The target is the ATP-dependent Clp protease adaptor ClpS from a Bacteroidota bacterium.

Target sequence: MNEESGKKELSRQEKGNDDRGWSLILHNDDHHTFDFVIGSLMEVLDHSAEQAEQCAFIAHTKGKCLVKKGHRDALLHQQGELARKGLVVSMKS

Starting nanobody, numbered sequentially along the chain: QVQLQESGGGLVQAGGSLRLSCAASGSNLKFYAMGWYRQAPGKQREFVAISLVASAFYAGSVKGRFTISRDNAKNTVYLQMNSLEPEDTAVYYCNVEKGSDQYWGQGTQVTVSA

Computed backbone of the complex, before any changes:
């Protein structure tokens, strides 16, 4: 007598498995105004004014600031957008 | 286009107070960031304080002693300087930012005697 329940092998979570827990890091460059950096963070990362202002100041005073955590593919896109504005941004896991 | 005039500098004894003002005139008088920098003899210009839309930030050396404020209707930024020390002696420059542009005043001298 055969059991009719075929269990598929555990489905792989291909999407998102390695993509979580990434961090986008803004680096100070001393070339851009606070207004430009804050505007860029609000536009690209959806920061509130308070969040963008704090991040810009931390980058200015500490040399870098973690500006967003999230999904790898989304952060890569946002990194590209910020880089096209002339900002120095990196990613780490 | 944009001109800035600082005022309120002068000579004061240590422990004293001064209030600097910076009035903007010209065209396109909406600014996101208005702030103060200073330059002591033989030193690089350094950040003092900035007033943003939601926040204000200060250099560590002046935090708790200096207060920045602004009156957007007058396009004027103020720096209240309390508990002044001889190390605060410098030319104080007003700075405003609009997009990628910066505008600077001519500076006002602050001298703090021991």
């Amino acid at each position: 007598m055969n059991e009719e329940s075929g269990k598929k092998e555990l489905s792989r979570q291909e999407k998102g498995n390695d993509d979580r827990g990434w961090s986008l890091i803004l680096h100070n460059d001393d070339h851009h105004t606070f207004d430009f950096v804050i505007g860029s963070l609000m536009e690209v990362l959806d920061h509130s004014a308070e969040q963008a202002e704090q991040c810009a100041f931390i980058a200015h005073t500490k040399g870098k600031c973690l500006v967003k955590k999230g999904h790898r593919d989304a952060l890569l896109h946002q990194q590209g957008e910020l880089a096209r504005k002339g900002l120095v941004v990196s990613m780490k896991s | 286009q944009v001109q800035l005039q600082e005022s309120g500098g002068g000579l004061v004894q240590a422990g004293g107070s001064l209030r600097l003002s910076c009035a903007a005139s010209g065209s396109n008088l909406k600014f996101y960031a208005m702030g103060w920098y200073r330059q002591a003899p033989g030193k690089q210009r350094e950040f003092v304080a900035i007033s943003l839309v939601a926040s204000a930030f200060y250099a560590g050396s002046v935090k708790g002693r200096f207060t920045i404020s602004r009156d957007n209707a007058k396009n004027t930024v103020y720096l209240q300087m309390n508990s002044l020390e001889p190390e605060d002696t410098a030319v104080y420059y007003c700075n405003v930012e609009k997009g990628s542009d910066q505008y600077w005043g001519q500076g006002t001298q602050v001298t703090v005697s021991a």

Every structure and every verdict on binding here comes from computation, not from experiment.

The first variant is Y32A, in the binder's CDR1. Tyr32 lies against target Asp35, Ile38 and Glu53 and hydrogen-bonds to that glutamate. The modelled interaction stays about the same, so the starting design remains the baseline. Alanine keeps only the Asp35 contact, which suggests that the tyrosine contributes little overall, however well connected it looks.

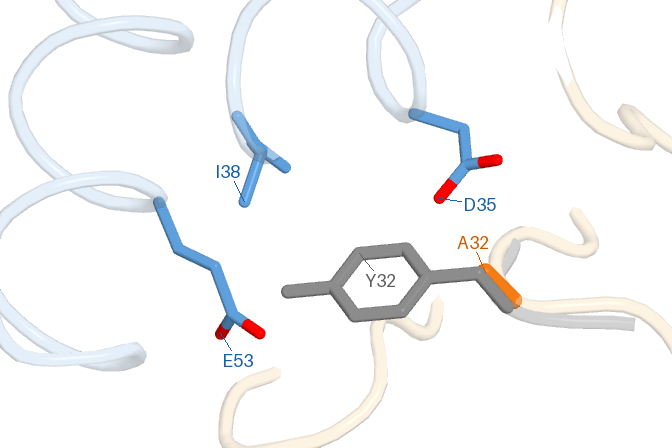
Y32A beside target Asp35, Ile38 and Glu53, with the old side chain gray, the new one orange and target residues blue. These views use one predicted model apiece and draw its polar contacts as dashes; some don't hold up in repeat predictions, and the text doesn't count them.

Y32I/L52N/F57L changes that tyrosine along with two CDR2 residues. Binder Leu52 rests on target Ile38 and Glu53, and binder Phe57 on target Glu53, Gln54 and Phe57. The calculation strongly disfavors the combination. No reliable binding mode emerges, so there are no new contacts to inspect. A polar asparagine beside Ile38 and the loss of an aromatic ring could both cost hydrophobic packing, but their effects can't be separated.

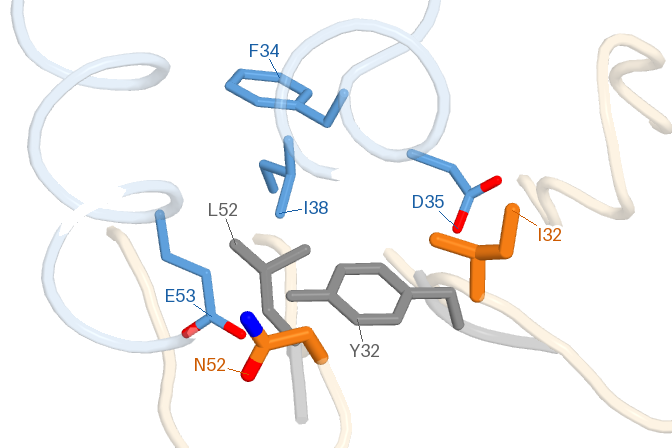
Y32I and L52N laid onto the baseline pose, near target Phe34, Asp35, Ile38 and Glu53.

K98N replaces a CDR3 lysine that only grazes target Asp35. The modelled interaction gets stronger, and this becomes the baseline. Asn98 is just as marginal a contact, while over in CDR2, binder Ala54 now meets target Ala49. The binder may settle a little differently, but the local contacts don't explain the gain.

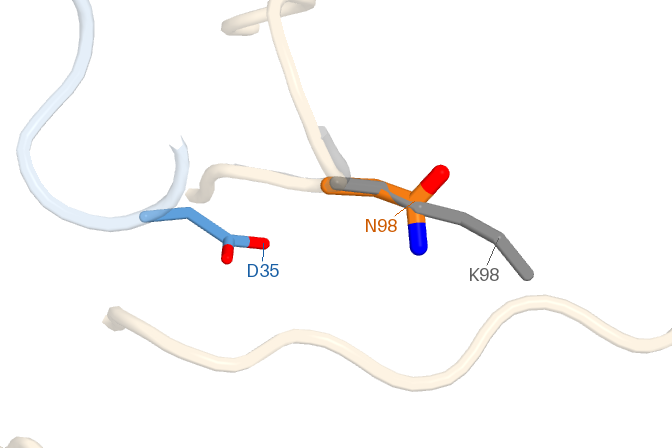
K98N next to target Asp35.

E97H changes the neighboring CDR3 position. Binder Glu97 sits against target Thr33 and Phe34 and hydrogen-bonds to the backbone of Phe34 and Asp35. This variant is heavily disfavored by the calculation, which can no longer place the binder with confidence. Those target residues begin a helix, where exposed backbone NH groups suit a carboxylate well, and histidine probably cannot cap them in the same way.

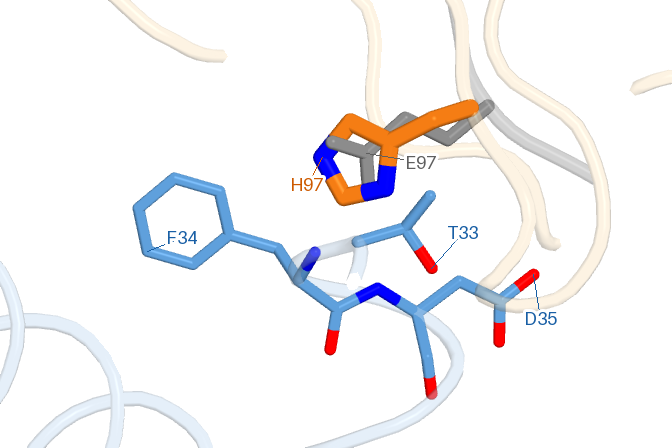
E97H superimposed on the baseline pose, with target Thr33, Phe34 and Asp35.

A33T/L52M/D101A puts one mutation in each CDR. Binder Ala33 brushes target Phe34, Leu52 contacts target Ile38 and Glu53, and binder Asp101 just reaches target Thr33. The calculation favors the variant, and all three mutations carry forward. The binder's new Thr33 hydrogen-bonds to target Asp35 through both backbone and side chain. Met52 keeps leucine's partners and adds target Phe34, while Ala101 stays peripheral. Binder Glu97 also comes up against target Asp35, despite their like charges. The added hydroxyl and methionine's longer reach are plausible contributors, as is removing a negative charge near an acidic surface, but none is tested alone.

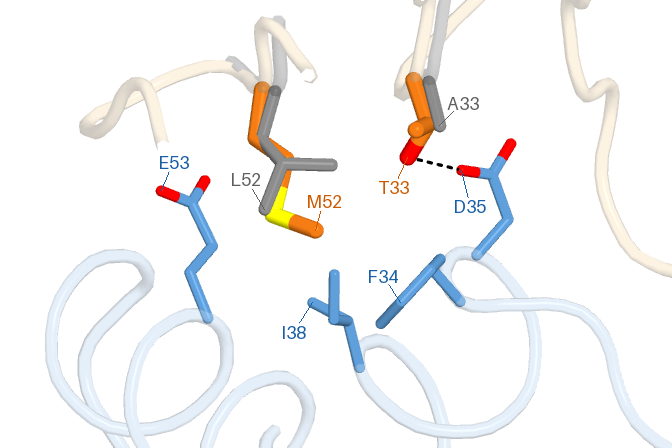
L52M and A33T with target Phe34, Asp35, Ile38 and Glu53.

Y32S/A54R/N98Q replaces the binder tyrosine that spans target Asp35, Ile38 and Glu53, and the asparagine at the edge of Asp35. It also changes CDR2 Ala54, which touches target Ala49 and Glu50 and makes a backbone hydrogen bond to Glu53. The predicted interaction is essentially unchanged, so the baseline stands. Arg54 keeps those contacts and also leans on Glu53, while Ser32 and Gln98 only skim Asp35. Binder Gln102 moves onto target Thr33, and binder Gly99 loses its bond to Asp35. Arginine beside two glutamates looks attractive, but any benefit seems small or offset by the other mutations.

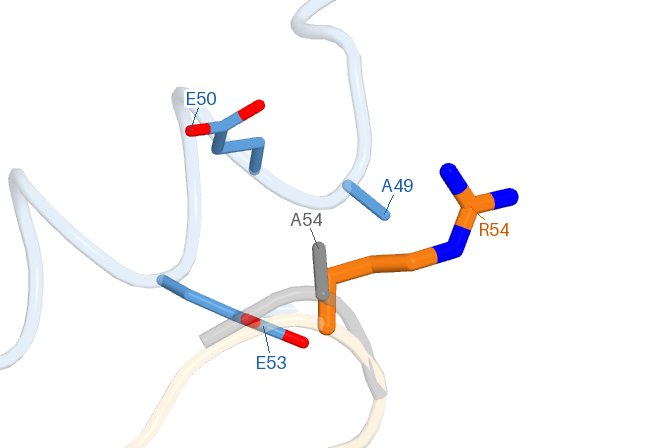
A54R beside target Ala49, Glu50 and Glu53.

T33K/M52H/E97Y alters binder Thr33, which bonds to target Asp35; Met52, which covers target Phe34, Ile38 and Glu53; and Glu97, which caps the target helix. The modelled interaction gets much weaker, with no dependable pose. Removing the hydroxyl, the flexible nonpolar chain and the carboxylate together probably disrupts the whole patch around Phe34, though no single mutation can be blamed.

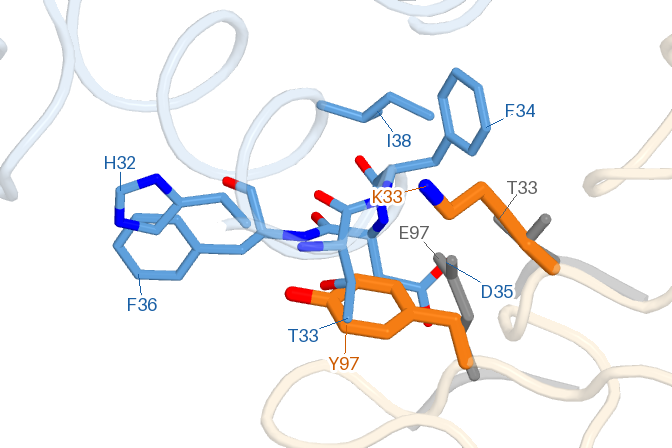
E97Y and T33K laid onto the baseline pose, around target Thr33, Phe34, Asp35 and Ile38.

Q102S shortens a CDR3 glutamine that makes only glancing contact with target Thr33 in the baseline. It is disfavored by the calculation and is not kept. Ser102 touches that residue just as lightly, but binder Thr33 loses its hydrogen bonds to target Asp35, and the charge on binder Glu97 no longer sits close to that aspartate. The glutamine may help position the loops, so that the cost of replacing it appears elsewhere.

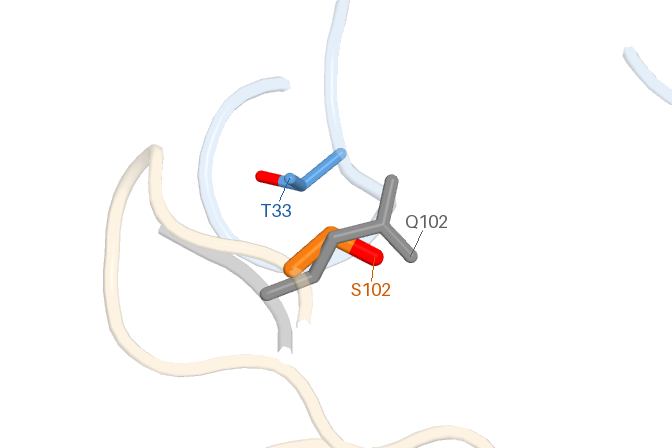
Q102S near target Thr33.

M52K swaps out the CDR2 methionine lying across target Phe34, Ile38 and Glu53. The modelled interaction weakens sharply, and the binder has no convincing placement. Lysine could in principle pair with Glu53, but it would also bring a charge against two hydrophobic side chains. A need for nonpolar character here would fit the earlier variants carrying asparagine and histidine too.

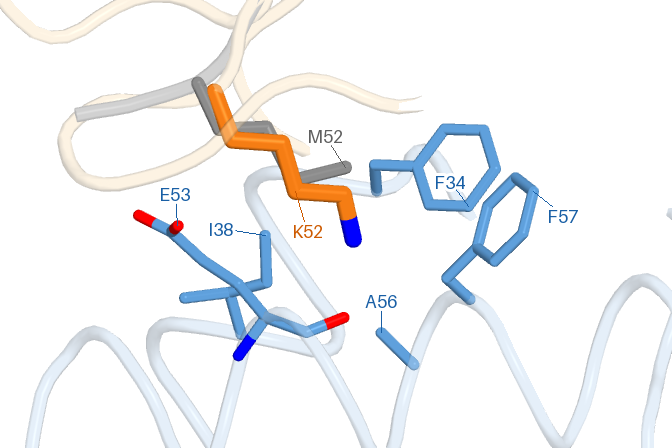
M52K overlaid on the baseline pose, with target Phe34, Ile38, Glu53, Ala56 and Phe57.

Y32S/A54M/G99L revisits binder Tyr32, on target Asp35, Ile38 and Glu53, and binder Ala54, by target Ala49, Glu50 and Glu53. It adds a change at CDR3 Gly99, whose backbone hydrogen-bonds to target Thr33 and Asp35. The calculation disfavors this set. Met54 adds packing against Glu53, but Ser32 hardly reaches Asp35 and Leu99 keeps only the bond to target Thr33. Asp35 also loses the backbone bond from binder Thr33 and its packing with binder Glu97. Since Y32S also appears in a neutral variant, a reasonable suspect is leucine restricting the loop where glycine was, though Met54 can't be excluded.

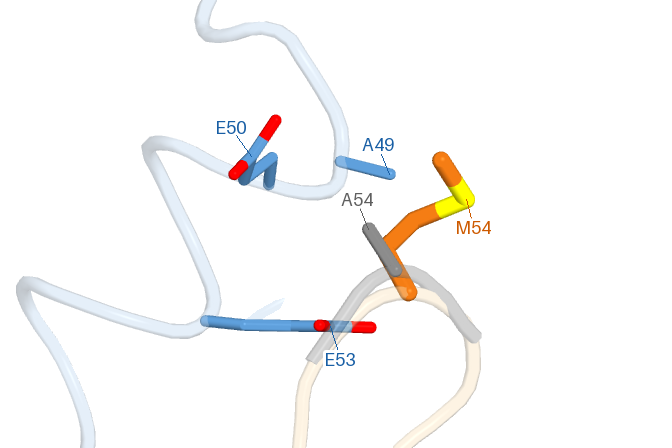
A54M with target Ala49, Glu50 and Glu53.

Y32H/E97D/S100R changes the same tyrosine, shortens the binder's helix-capping glutamate, and replaces CDR3 Ser100, which lightly touches target Thr33 and Phe36. The modelled interaction gets far weaker, and the binder shifts position. Asp97 still touches target Phe34 but bonds to target His60 instead of the helix backbone. Arg100 lies along target His31, His32 and Thr33, while the binder's His32 has no consistent partner. Binder Ile50 moves from target Phe34 to target Phe57, binder Asn98 gains a backbone-to-backbone bond with Phe34, and binder Thr33 lets go of target Asp35. Aspartate may be too short to cap the helix, or arginine may pull the loop away.

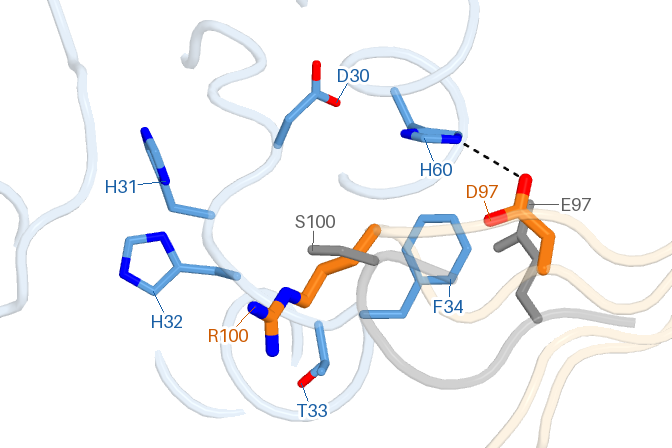
E97D and S100R with the old binder laid onto the new pose, near target His31, His32, Thr33, Phe34 and His60.

S55G removes the side chain of a CDR2 serine that nestles against target Glu53 and hydrogen-bonds to it through both backbone and hydroxyl. The calculation strongly disfavors it and yields no trustworthy pose. In the baseline, the backbone of binder residues 53 to 55 cradles that glutamate. Glycine removes the hydroxyl and probably loosens the cradle as well.

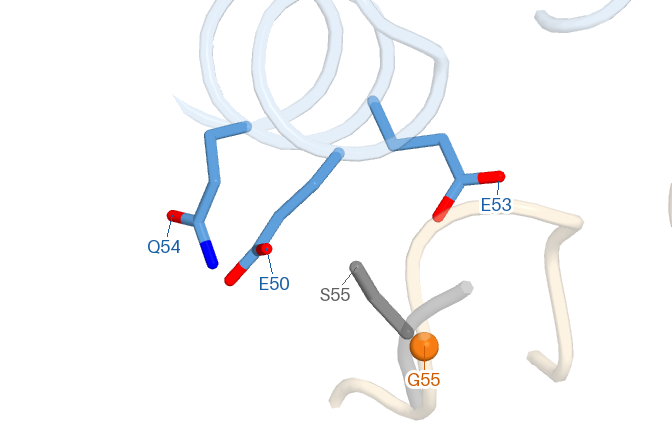
S55G placed on the baseline pose, with target Glu50, Glu53 and Gln54.

T33H replaces the CDR1 threonine that hydrogen-bonds to target Asp35. The modelled interaction becomes much weaker, and the binder's position is uncertain. Alanine and threonine are both accommodated here, whereas the variants carrying histidine or lysine fare badly, so space is the likely constraint.

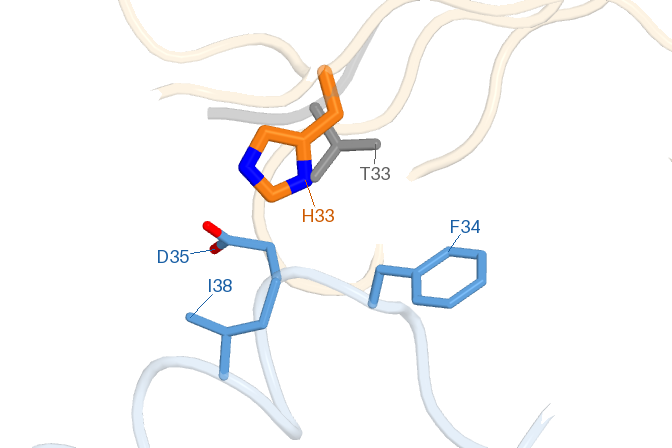
T33H near target Phe34, Asp35 and Ile38.

F31L/Y32A/S100P involves CDR1 Phe31, which has no lasting target contact; binder Tyr32, on target Asp35, Ile38 and Glu53; and binder Ser100, at the fringe of target Thr33 and Phe36. This variant is favored by the calculation and becomes the baseline. Leu31 still has no steady partner, Ala32 only brushes Asp35, and Pro100 scarcely meets target Thr33, so the contacts don't account for it. Y32A alone was neutral in the starting design, which points tentatively to the other two mutations, perhaps through proline stiffening CDR3.

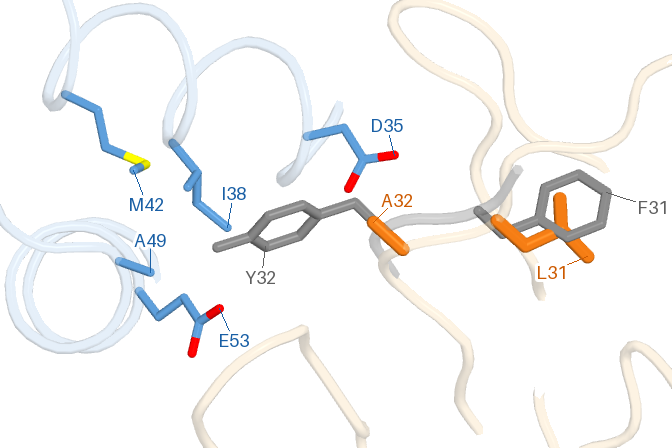
Y32A and F31L with target Asp35, Ile38, Met42, Ala49 and Glu53.

A56T changes a CDR2 alanine that has no consistent contact with the target. The modelled interaction gets stronger, and the mutation joins the baseline. Thr56 makes no steady contact either, and the neighboring binder Phe57 comes off target Glu53. A beta-branched residue might adjust the loop's shape, but the contacts offer no clear explanation.

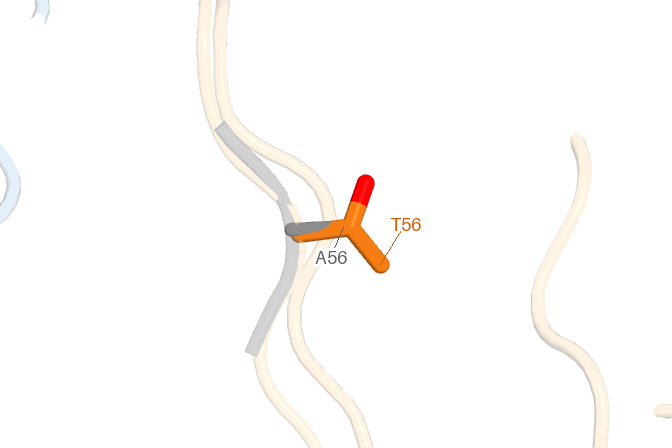
A56T, with no target residue close enough to be drawn.

V53F/A54V/F57I falls entirely within CDR2. Binder Val53 and Ala54 bond to target Glu53 through their backbones, Ala54 also touches target Glu50, and binder Phe57 lies against target Gln54 and Phe57. The calculation disfavors the variant by a wide margin, so it is dropped. The backbone bonds and the Glu50 contact survive, but Ile57 reaches only target Phe57, and binder Met52 loses target Ile38. Poorer packing is the likely cause. Both variants that remove the binder's ring at position 57 fare badly, although neither isolates that change.

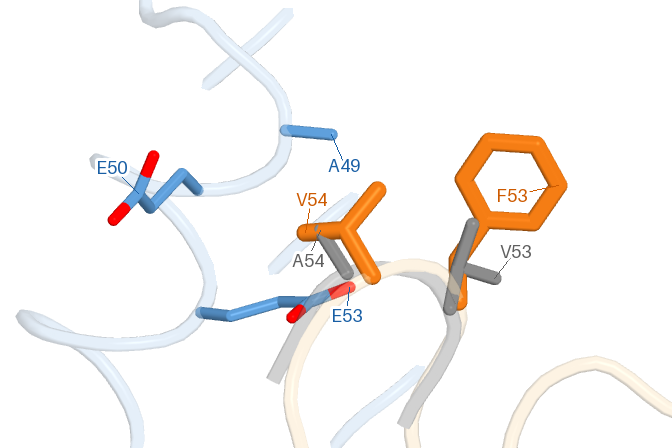
A54V and V53F beside target Ala49, Glu50 and Glu53.

The best design is therefore the baseline reached with A56T. It carries F31L/Y32A/A33T/L52M/A56T/K98N/S100P/D101A, its interface is predicted with confidence, and the calculation favors it far above the starting nanobody.

Final sequence: QVQLQESGGGLVQAGGSLRLSCAASGSNLKLATMGWYRQAPGKQREFVAISMVASTFYAGSVKGRFTISRDNAKNTVYLQMNSLEPEDTAVYYCNVENGPAQYWGQGTQVTVSA

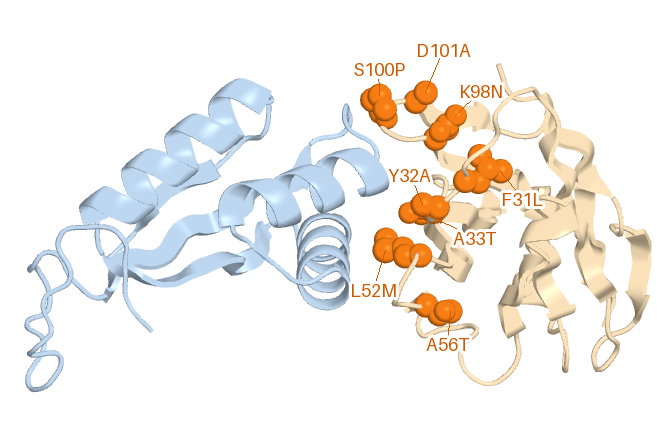
The whole final complex, with the target pale blue, the binder pale orange and side chains that differ from the start as orange spheres.

For this face of ClpS, the predictions favor two polar anchors with hydrophobic packing between them. One anchor is binder Glu97, which bonds to the backbone of target Phe34 and Asp35. It is supported by binder Gly99 and by a small residue at binder position 33, where threonine can bond to Asp35. The other is the CDR2 cradle around target Glu53, built from the backbone of binder residues 53 to 55 and the Ser55 hydroxyl.

For the packing, the predictions prefer a nonpolar side chain at binder position 52, with methionine reaching both Phe34 and Ile38 on the target. Binder Ile50 also covers Phe34, while framework Phe47 and CDR2 Phe57 meet the target's Phe57. Binder Tyr32 appears dispensable, but Gln102 is worth keeping. Positions with little direct contact deserve attention too, since Asn98 and Thr56 each improve the modelled interaction as single mutations.

The changes to avoid in the binder, going by the predictions, are replacing Glu97, stripping the side chain from Ser55, adding bulk at position 33, and putting a charged or polar residue at 52. With less certainty, because they appear only in combinations, the same goes for removing the aromatic ring at 57 or the glycine at 99.